# Side-chain replacements in a nanobody directed at an antibiotic biosynthesis monooxygenase

The target is an antibiotic biosynthesis monooxygenase from the Terrabacteria group.

Target sequence: MVIEIAVITIVPGQEKDFEVAFEKARAYLAASPGCLSYQLTRCIEHPTRYVLRNEWATLADHTEVFRGSDAYQAYRDLVYPYYGAPPDVLHYHDVG

Starting nanobody, numbered sequentially along the chain: DVQLVESGGGLVHPGGSLRLSCAASGRLSDFWEVGWFRQAPGKDREFVAAIRMIPDITYYADSVQGRFTISRDNDKNSVYLQMNSLKPEDTAVYYCAALDWSRDYSNADEYSYWGRGTQVTVSS

Modelled complex:
């Protein structure tokens, strides 16, 4: 199991529209093989900043299977128009 | 790894036109943004134009606004810079650069891939 942390910056004024779009887009994450959980959070100090925390069974389930799928393209087309910058994405092991 | 190859540079008289091409080894939609930069002898590299892939948004430096047009052809995995009304001040090596969606490094605000450049010379 690996943890994906995606830091997302949203175009100012488009936060609610992004959240609505994510409500639809989450179905593609939920249906993806090896996606164990997903959680979208909004930064309190900087309201245009979000973190998407996903759990994947393996790194390849995210970086190869999901990212190479039609589901990813549909997900990307729904949410990426609201991004003000490229998302900053890293993967982590749980250390206890 | 991604490769970017520029072409279309050359010598042109003031007021002339050139079209630069940037061919990518991968899908253009896998990038956040593809752009053009230029560097004249003895000067810093400067931004010229960029196209964001999703949504399709173009950006231009003030010095080229209204004269240059950036565009793309997804079928050919290519980005173009149409340069009209060229001036001697446009003389430079022009570089294609791309910013990758999948970057997971701390340098996310720098372009990830660069071409080798193509020379544009505008002189009488």
């Amino acid at each position: 199991m690996v943890i994906e942390i995606a830091v997302i910056t949203i175009v100012p004024g488009q936060e609610k529209d992004f959240e609505v779009a994510f409500e639809k887009a989450r179905a593609y994450l939920a249906a993806s093989p090896g996606c164990l959980s997903y959680q979208l959070t909004r930064c309190i100090e900087h309201p245009t900043r979000y973190v998407l925390r996903n759990e994947w069974a393996t790194l390849a389930d995210h970086t190869e299977v999901f990212r190479g799928s039609d589901a990813y393209q549909a997900y990307r087309d729904l949410v990426y128009p609201y991004y003000g910058a490229p998302p900053d994405v890293l993967h982590y092991h749980d250390v206890g | 790894d991604v490769q970017l190859v520029e072409s279309g540079g050359g010598l042109v008289h003031p007021g002339g036109s050139l079209r630069l091409s940037c061919a990518a080894s991968g899908r253009l939609s896998d990038f956040w943004e593809v752009g053009w930069f230029r560097q004249a002898p003895g000067k810093d590299r400067e931004f010229v134009a960029a196209i964001r892939m999703i949504p399709d948004i173009t950006y231009y430096a003030d010095s080229v606004q209204g004269r240059f047009t950036i565009s793309r052809d997804n079928d050919k995995n290519s980005v173009y810079l149409q340069m009209n009304s060229l001036k001697p001040e446009d003389t430079a090596v022009y570089y294609c650069a791309a910013l990758d969606w999948s970057r997971d490094y701390s340098n996310a605000d720098e372009y990830s891939y660069w071409g080798r450049g193509t020379q544009v010379t505008v002189s009488s």

All structures and effects on binding described here are computational predictions, and none is a measurement.

## 1. Candidate R52F

With R52F, engagement of the target is predicted to wane. In the starting design, R52 of the binder's CDR2 hydrogen-bonds to the backbone of target Y80 and Y83. Arginine suits exposed carbonyl oxygens, whereas a phenyl ring has no donor to offer them. The variant cannot be placed reliably on the target, and the starting design remains the running best.

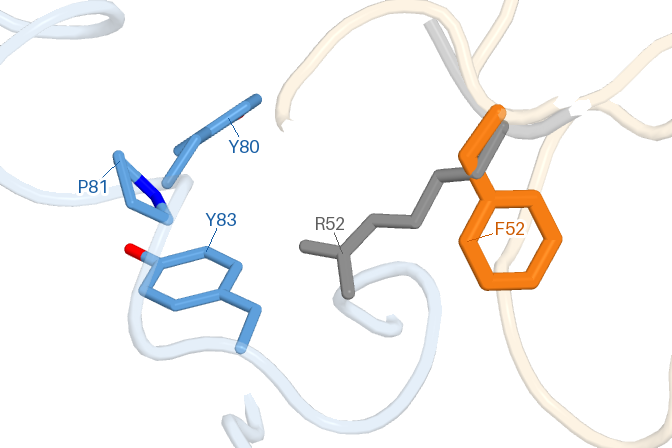
R52F overlaid on the earlier pose near target Y80, P81 and Y83, with the old side chain gray, the new one orange and target residues blue. In every panel, a dashed line is a polar contact in that particular model; the discussion ignores those that don't recur across predictions.

## 2. Candidate R52K

The R52K variant's affinity is estimated to be lower than that of the running best, and its pose is uncertain. Lysine preserves the positive charge, so charge alone seems insufficient. Bridging the backbone of target Y80 and Y83 may require arginine's longer reach and broad guanidinium group. R52 stays.

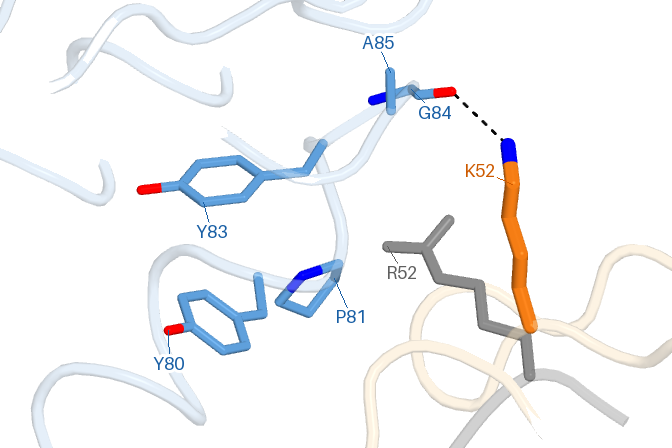
R52K beside target Y80, P81, Y83, G84 and A85.

## 3. Candidate R52Y, P55M, S102T

The variant combining R52Y, P55M and S102T performs worse than the running best in the prediction and is set aside. Besides removing the arginine, it replaces the CDR2 proline that rests on target P81 and a CDR3 serine that grazes target R67. No dependable pose emerges. Losing R52 could be enough to explain this, although the effects cannot be separated.

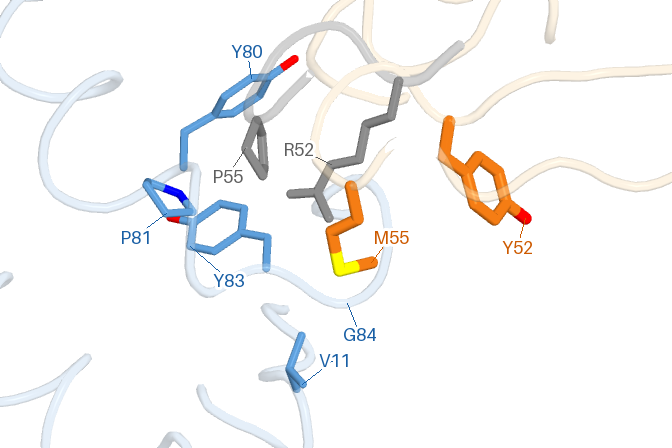
R52Y and P55M near target Y80, P81, Y83 and G84.

## 4. Candidate D104E

The D104E variant is likely to bind about as well as the running best. In the binder's CDR3, aspartate and the longer glutamate both lie against target L90. A leucine side chain offers no partner for either carboxylate, which may explain the indifference. The replacement is not kept.

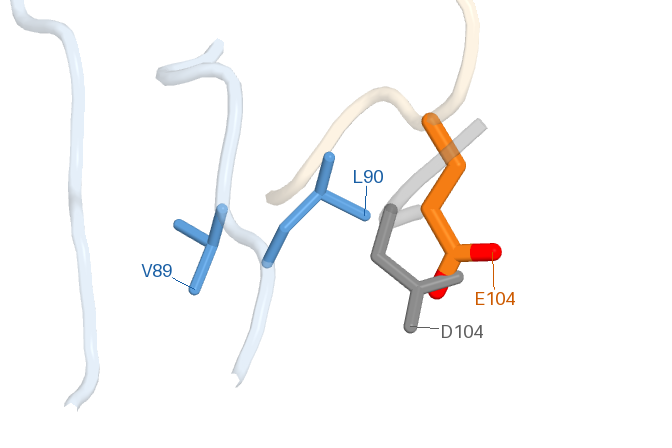
D104E beside target V89 and L90.

## 5. Candidate W32V

With W32V, affinity for the target will probably decrease. The indole of W32, in the binder's CDR1, covers the target loop formed by Y83, G84, A85 and P86. Such small side chains leave a shallow surface suited to a flat ring, and valine is presumably too short to span it. The variant has no reliable placement, and W32 stays.

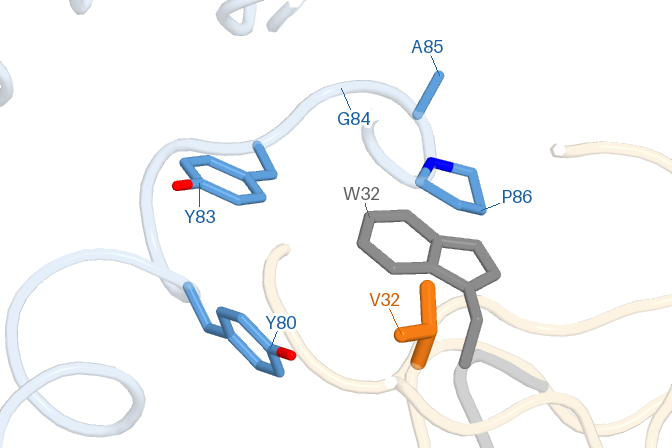
W32V beside target Y80 and the loop from Y83 to P86.

## 6. Candidate W32L, L99W, W101Y

If the binder receives W32L, L99W and W101Y, it is expected to bind less strongly. All the original residues touch the same region: W32 covers the loop ending at target P86, L99 meets P86 itself, and W101 lies against target Y80 and P87. Redistributing their bulk may spoil the fit, but the pose is too uncertain to show how. None is retained.

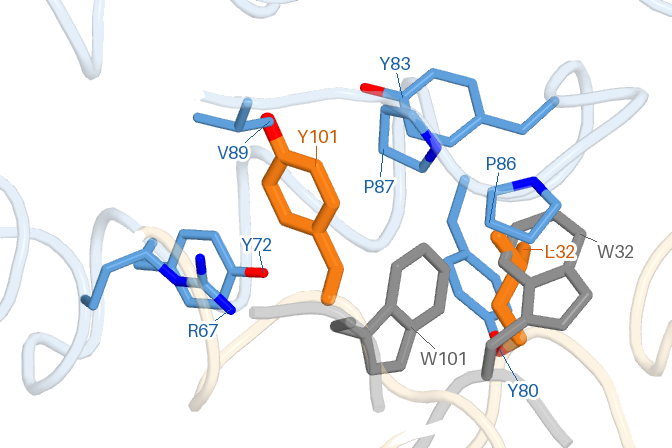
W101Y and W32L near target Y72, Y80, Y83, P86 and P87.

## 7. Candidate D30V, L99K, D104N

With D30V, L99K and D104N, predicted engagement of the target weakens. Binder D30 originally only brushes target R76, while L99 and D104 meet target P86 and L90. Putting a charged lysine beside a nonpolar proline is one plausible cost, though no trustworthy complex is available to test the idea. The running best is unchanged.

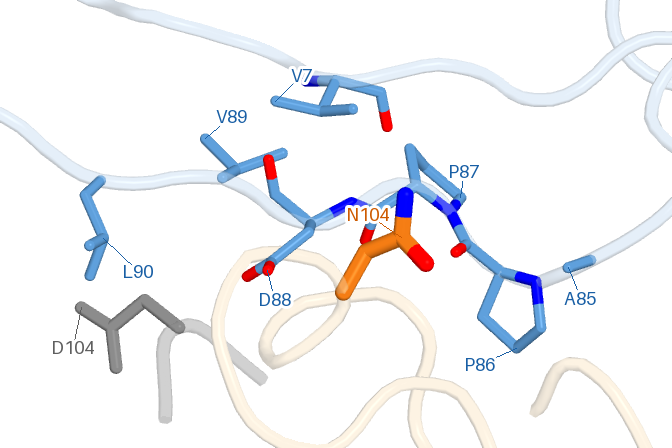
D104N overlaid on the earlier pose near target P87, D88, V89 and L90.

## 8. Candidate R52G, W101Y, Y105V

The affinity of the R52G, W101Y and Y105V variant is estimated to fall below that of the running best. Glycine removes the side chain that bonds to the target backbone, tyrosine shrinks the ring against target Y80 and P87, and valine replaces a residue only marginally touching target D88. The pose is again unresolved, as with every other replacement of R52, so little can be inferred about positions 101 and 105. The candidate is dropped.

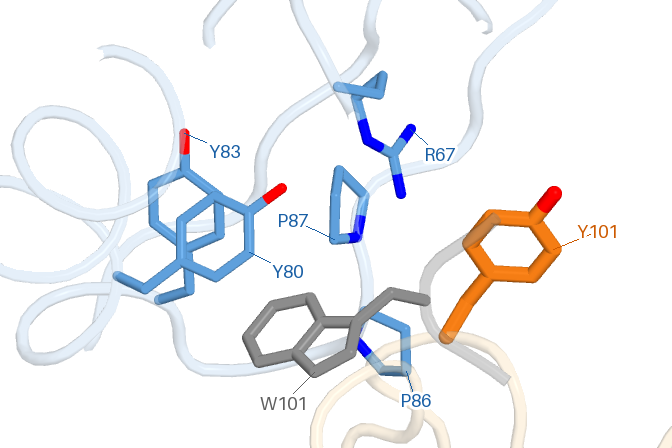
W101Y overlaid on the earlier pose near target Y80, Y83, P86 and P87.

## 9. Candidate W101Q

The W101Q variant is predicted to perform better than the running best. Tryptophan at this CDR3 position simply packs against target Y80 and P87. Glutamine keeps contact with Y80, adds a hydrogen bond to it involving backbone atoms, and both touches and hydrogen-bonds to target Y72.

Its neighbors also engage: binder S102 meets target P87, and binder R103 lies against target P86 and bonds to its backbone. A slimmer, polar side chain apparently lets CDR3 settle more closely. W101Q is carried forward.

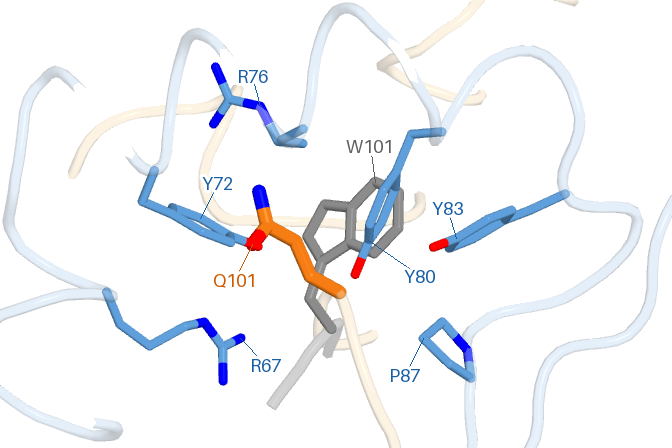
W101Q among target Y72, R76, Y80 and P87.

## 10. Candidate S102W, R103N, D104S

With S102W, R103N and D104S, the binder is likely to hold the target more avidly than the running best. Serine 102 touches only target P87 and V89, whereas tryptophan reaches H62, T63, R67, Y72 and V89 and hydrogen-bonds to Y72. Its ring appears to fill space between the target's helical residues and its strand.

Binder N103 preserves the backbone pairing that R103 makes with target P87 and V89. It exchanges a salt bridge to target D88 for a hydrogen bond and gives up the P86 contacts. Binder S104 bonds to the V89 backbone instead of resting on L90, and binder D100 gains a salt bridge with target R67. The replacements are kept together, their separate contributions unknown.

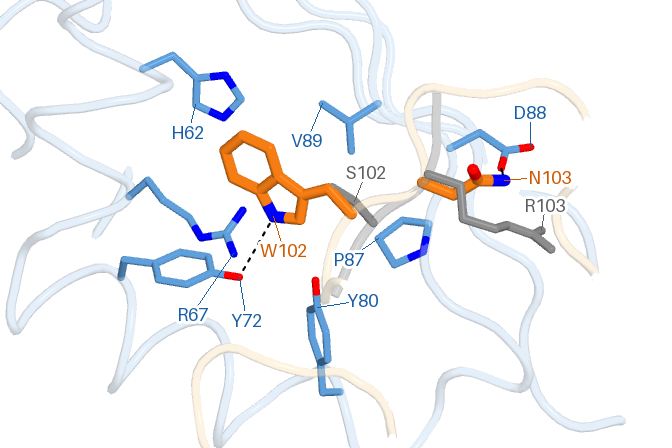
S102W and R103N among target H62, R67, Y72, P87, D88 and V89.

## 11. Candidate L99I, S106P, N107G

Given L99I, S106P and N107G, affinity will probably increase. None of these CDR3 positions has a persistent target contact in the running best. Afterwards, P106 lies against target D88 and L90, I99 grazes target P86, and G107 remains out of contact. Binder N103 also comes to pack against D88. Proline may supply a nonpolar surface while stiffening the loop, with glycine easing the adjacent turn, but neither effect is isolated. This candidate becomes the running best.

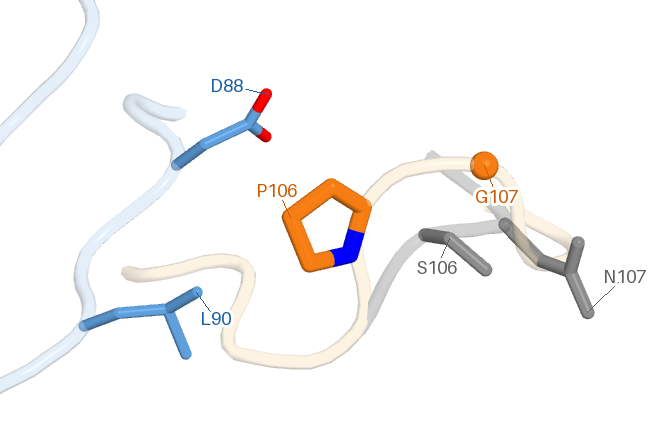
S106P and N107G near target D88 and L90.

## 12. Candidate I99Q, N103T, P106S

If I99Q, N103T and P106S are introduced, the binder is expected to bind less strongly. T103 keeps the backbone pairing with target P87 and V89 but loses asparagine's hydrogen bond and packing with D88. S106 gives up proline's contact with D88 and L90. Binder Q99 and T103 now rest on target P86, and binder Y105 engages D88, but these gains seem not to compensate. The running best stands.

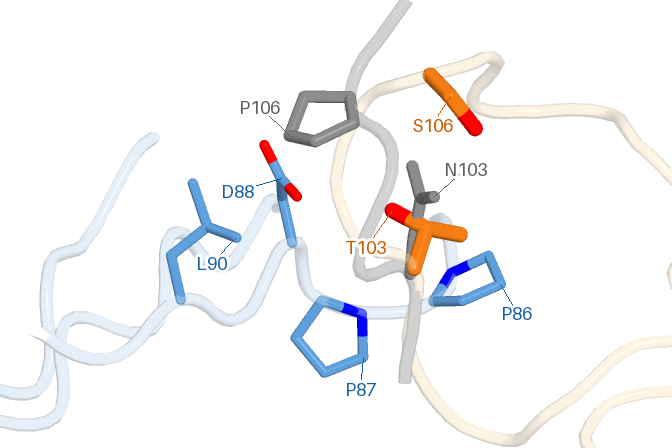
N103T and P106S near target P86, P87, D88 and L90.

## 13. Candidate S29D, I54N, W102M

With S29D, I54N and W102M, predicted engagement falls sharply. D29 in CDR1 retains the backbone-mediated bond to target R76. In CDR2, polar N54 only skims the surface of target R76, Y80 and P81 that isoleucine covers. M102 touches target R67, P87 and V89 but loses H62, T63 and Y72.

Binder D30 and D100 also lose their links to target R67, and binder Q101 its packing on R76. Poorer packing in both CDR2 and CDR3 plausibly explains the decline, and nothing is kept.

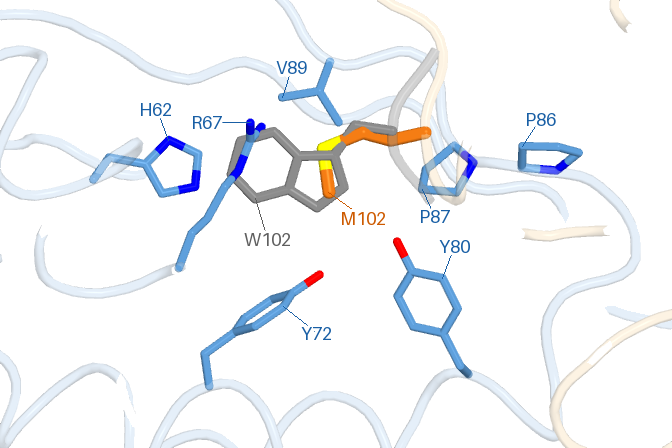
W102M among target H62, R67, Y72, P87 and V89.

## 14. Candidate R27F, S29W, N103D

The affinity of the R27F, S29W and N103D variant is estimated to be far below that of the running best. Large rings replace a CDR1 arginine that brushes target R67 and Q73 and the small serine at target R76. Position 103 acquires a negative charge where asparagine hydrogen-bonds to acidic target D88. Crowding and repulsion are both possible, but without a credible pose they remain conjecture. The candidate is discarded.

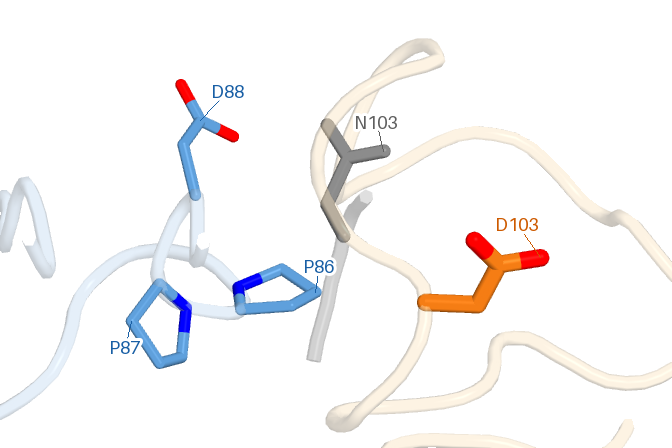
N103D overlaid on the earlier pose near target P86, P87 and D88.

## 15. Candidate R27M

The R27M variant performs worse than the running best in the prediction. Binder R27 makes only glancing contact with target R67 and Q73, and methionine still grazes Q73, so direct contacts explain little. Elsewhere, binder D30 and D100 lose their bonds to R67, and Q101 no longer packs against target R76. The arginine may therefore support the surrounding arrangement indirectly, and it stays.

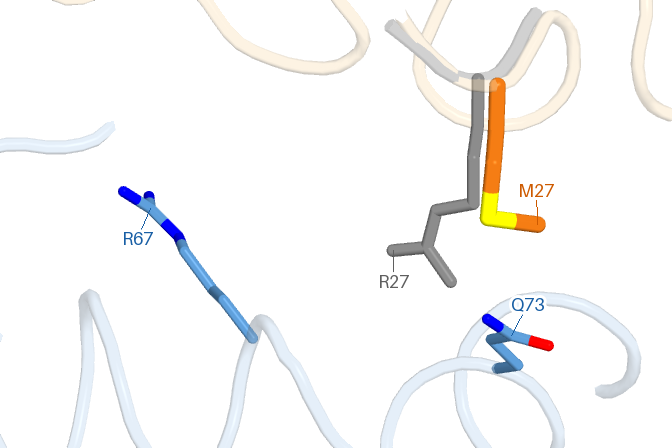
R27M near target R67 and Q73.

## 16. Candidate S29D, W32Y, Q101F

With S29D, W32Y and Q101F, the binder is likely to bind far less avidly than the running best. The pose shifts. D29 loses its bond to target R76 and meets Y80, close to the like charge of target D77. Y32 retains only P86 from tryptophan's broad footprint. F101 spreads over target Y80, Y83 and A85 to P87, forfeiting glutamine's hydrogen bonds.

Binder R52 loses its hold on the target backbone, and D30 its bond to target R67. A new salt bridge from binder R27 to target D77, and new bonding and packing of W102 with target R67 and R76, apparently cannot make up the loss. The candidate is not adopted.

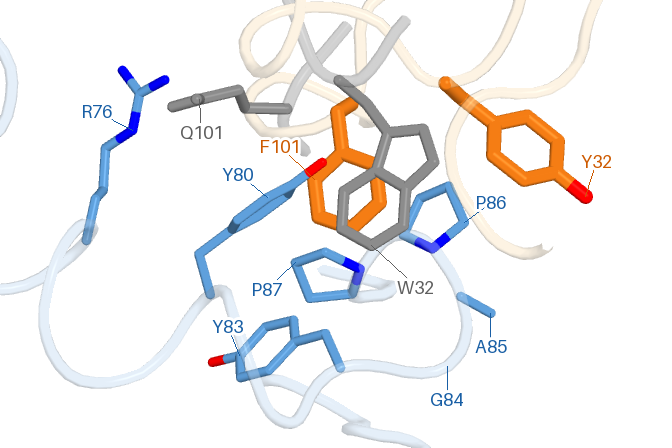
Q101F and W32Y near target R76, Y80 and the loop from Y83 to P87.

## What the target wants from a binder

The best design overall is candidate 11, which carries L99I, W101Q, S102W, R103N, D104S, S106P and N107G. It is predicted to bind far better than the starting nanobody, with moderate confidence in the modelled interface.

Final sequence: DVQLVESGGGLVHPGGSLRLSCAASGRLSDFWEVGWFRQAPGKDREFVAAIRMIPDITYYADSVQGRFTISRDNDKNSVYLQMNSLKPEDTAVYYCAAIDQWNSYPGADEYSYWGRGTQVTVSS

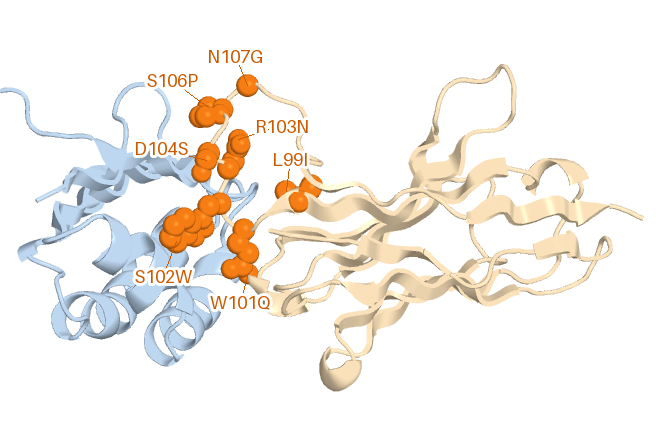
The final complex, with the target pale blue, the binder pale orange and side chains that differ from the start shown as orange spheres.

Around target Y80 to P86, the predictions favor keeping the binder's original residues: arginine at 52 to bond with the backbone, tryptophan at 32 to cover the loop, and nonpolar I54 and P55 against P81. In CDR3 they favor a slim, polar glutamine at 101 beside target Y72 and Y80.

With support only from combined replacements, they also favor a large aromatic residue at 102, a neutral amide at 103, a small hydroxyl at 104 and proline at 106. These residues extend the interface from target H62 to the strand at D88 to L90, while binder D100 pairs with target R67.

The predictions argue against replacing R52, even with lysine, against shrinking W32, and against removing R27 merely because its contacts look slight. More tentatively, they disfavor aromatic residues at 101 and acidic residues at 29 or 103, near target D77 and D88.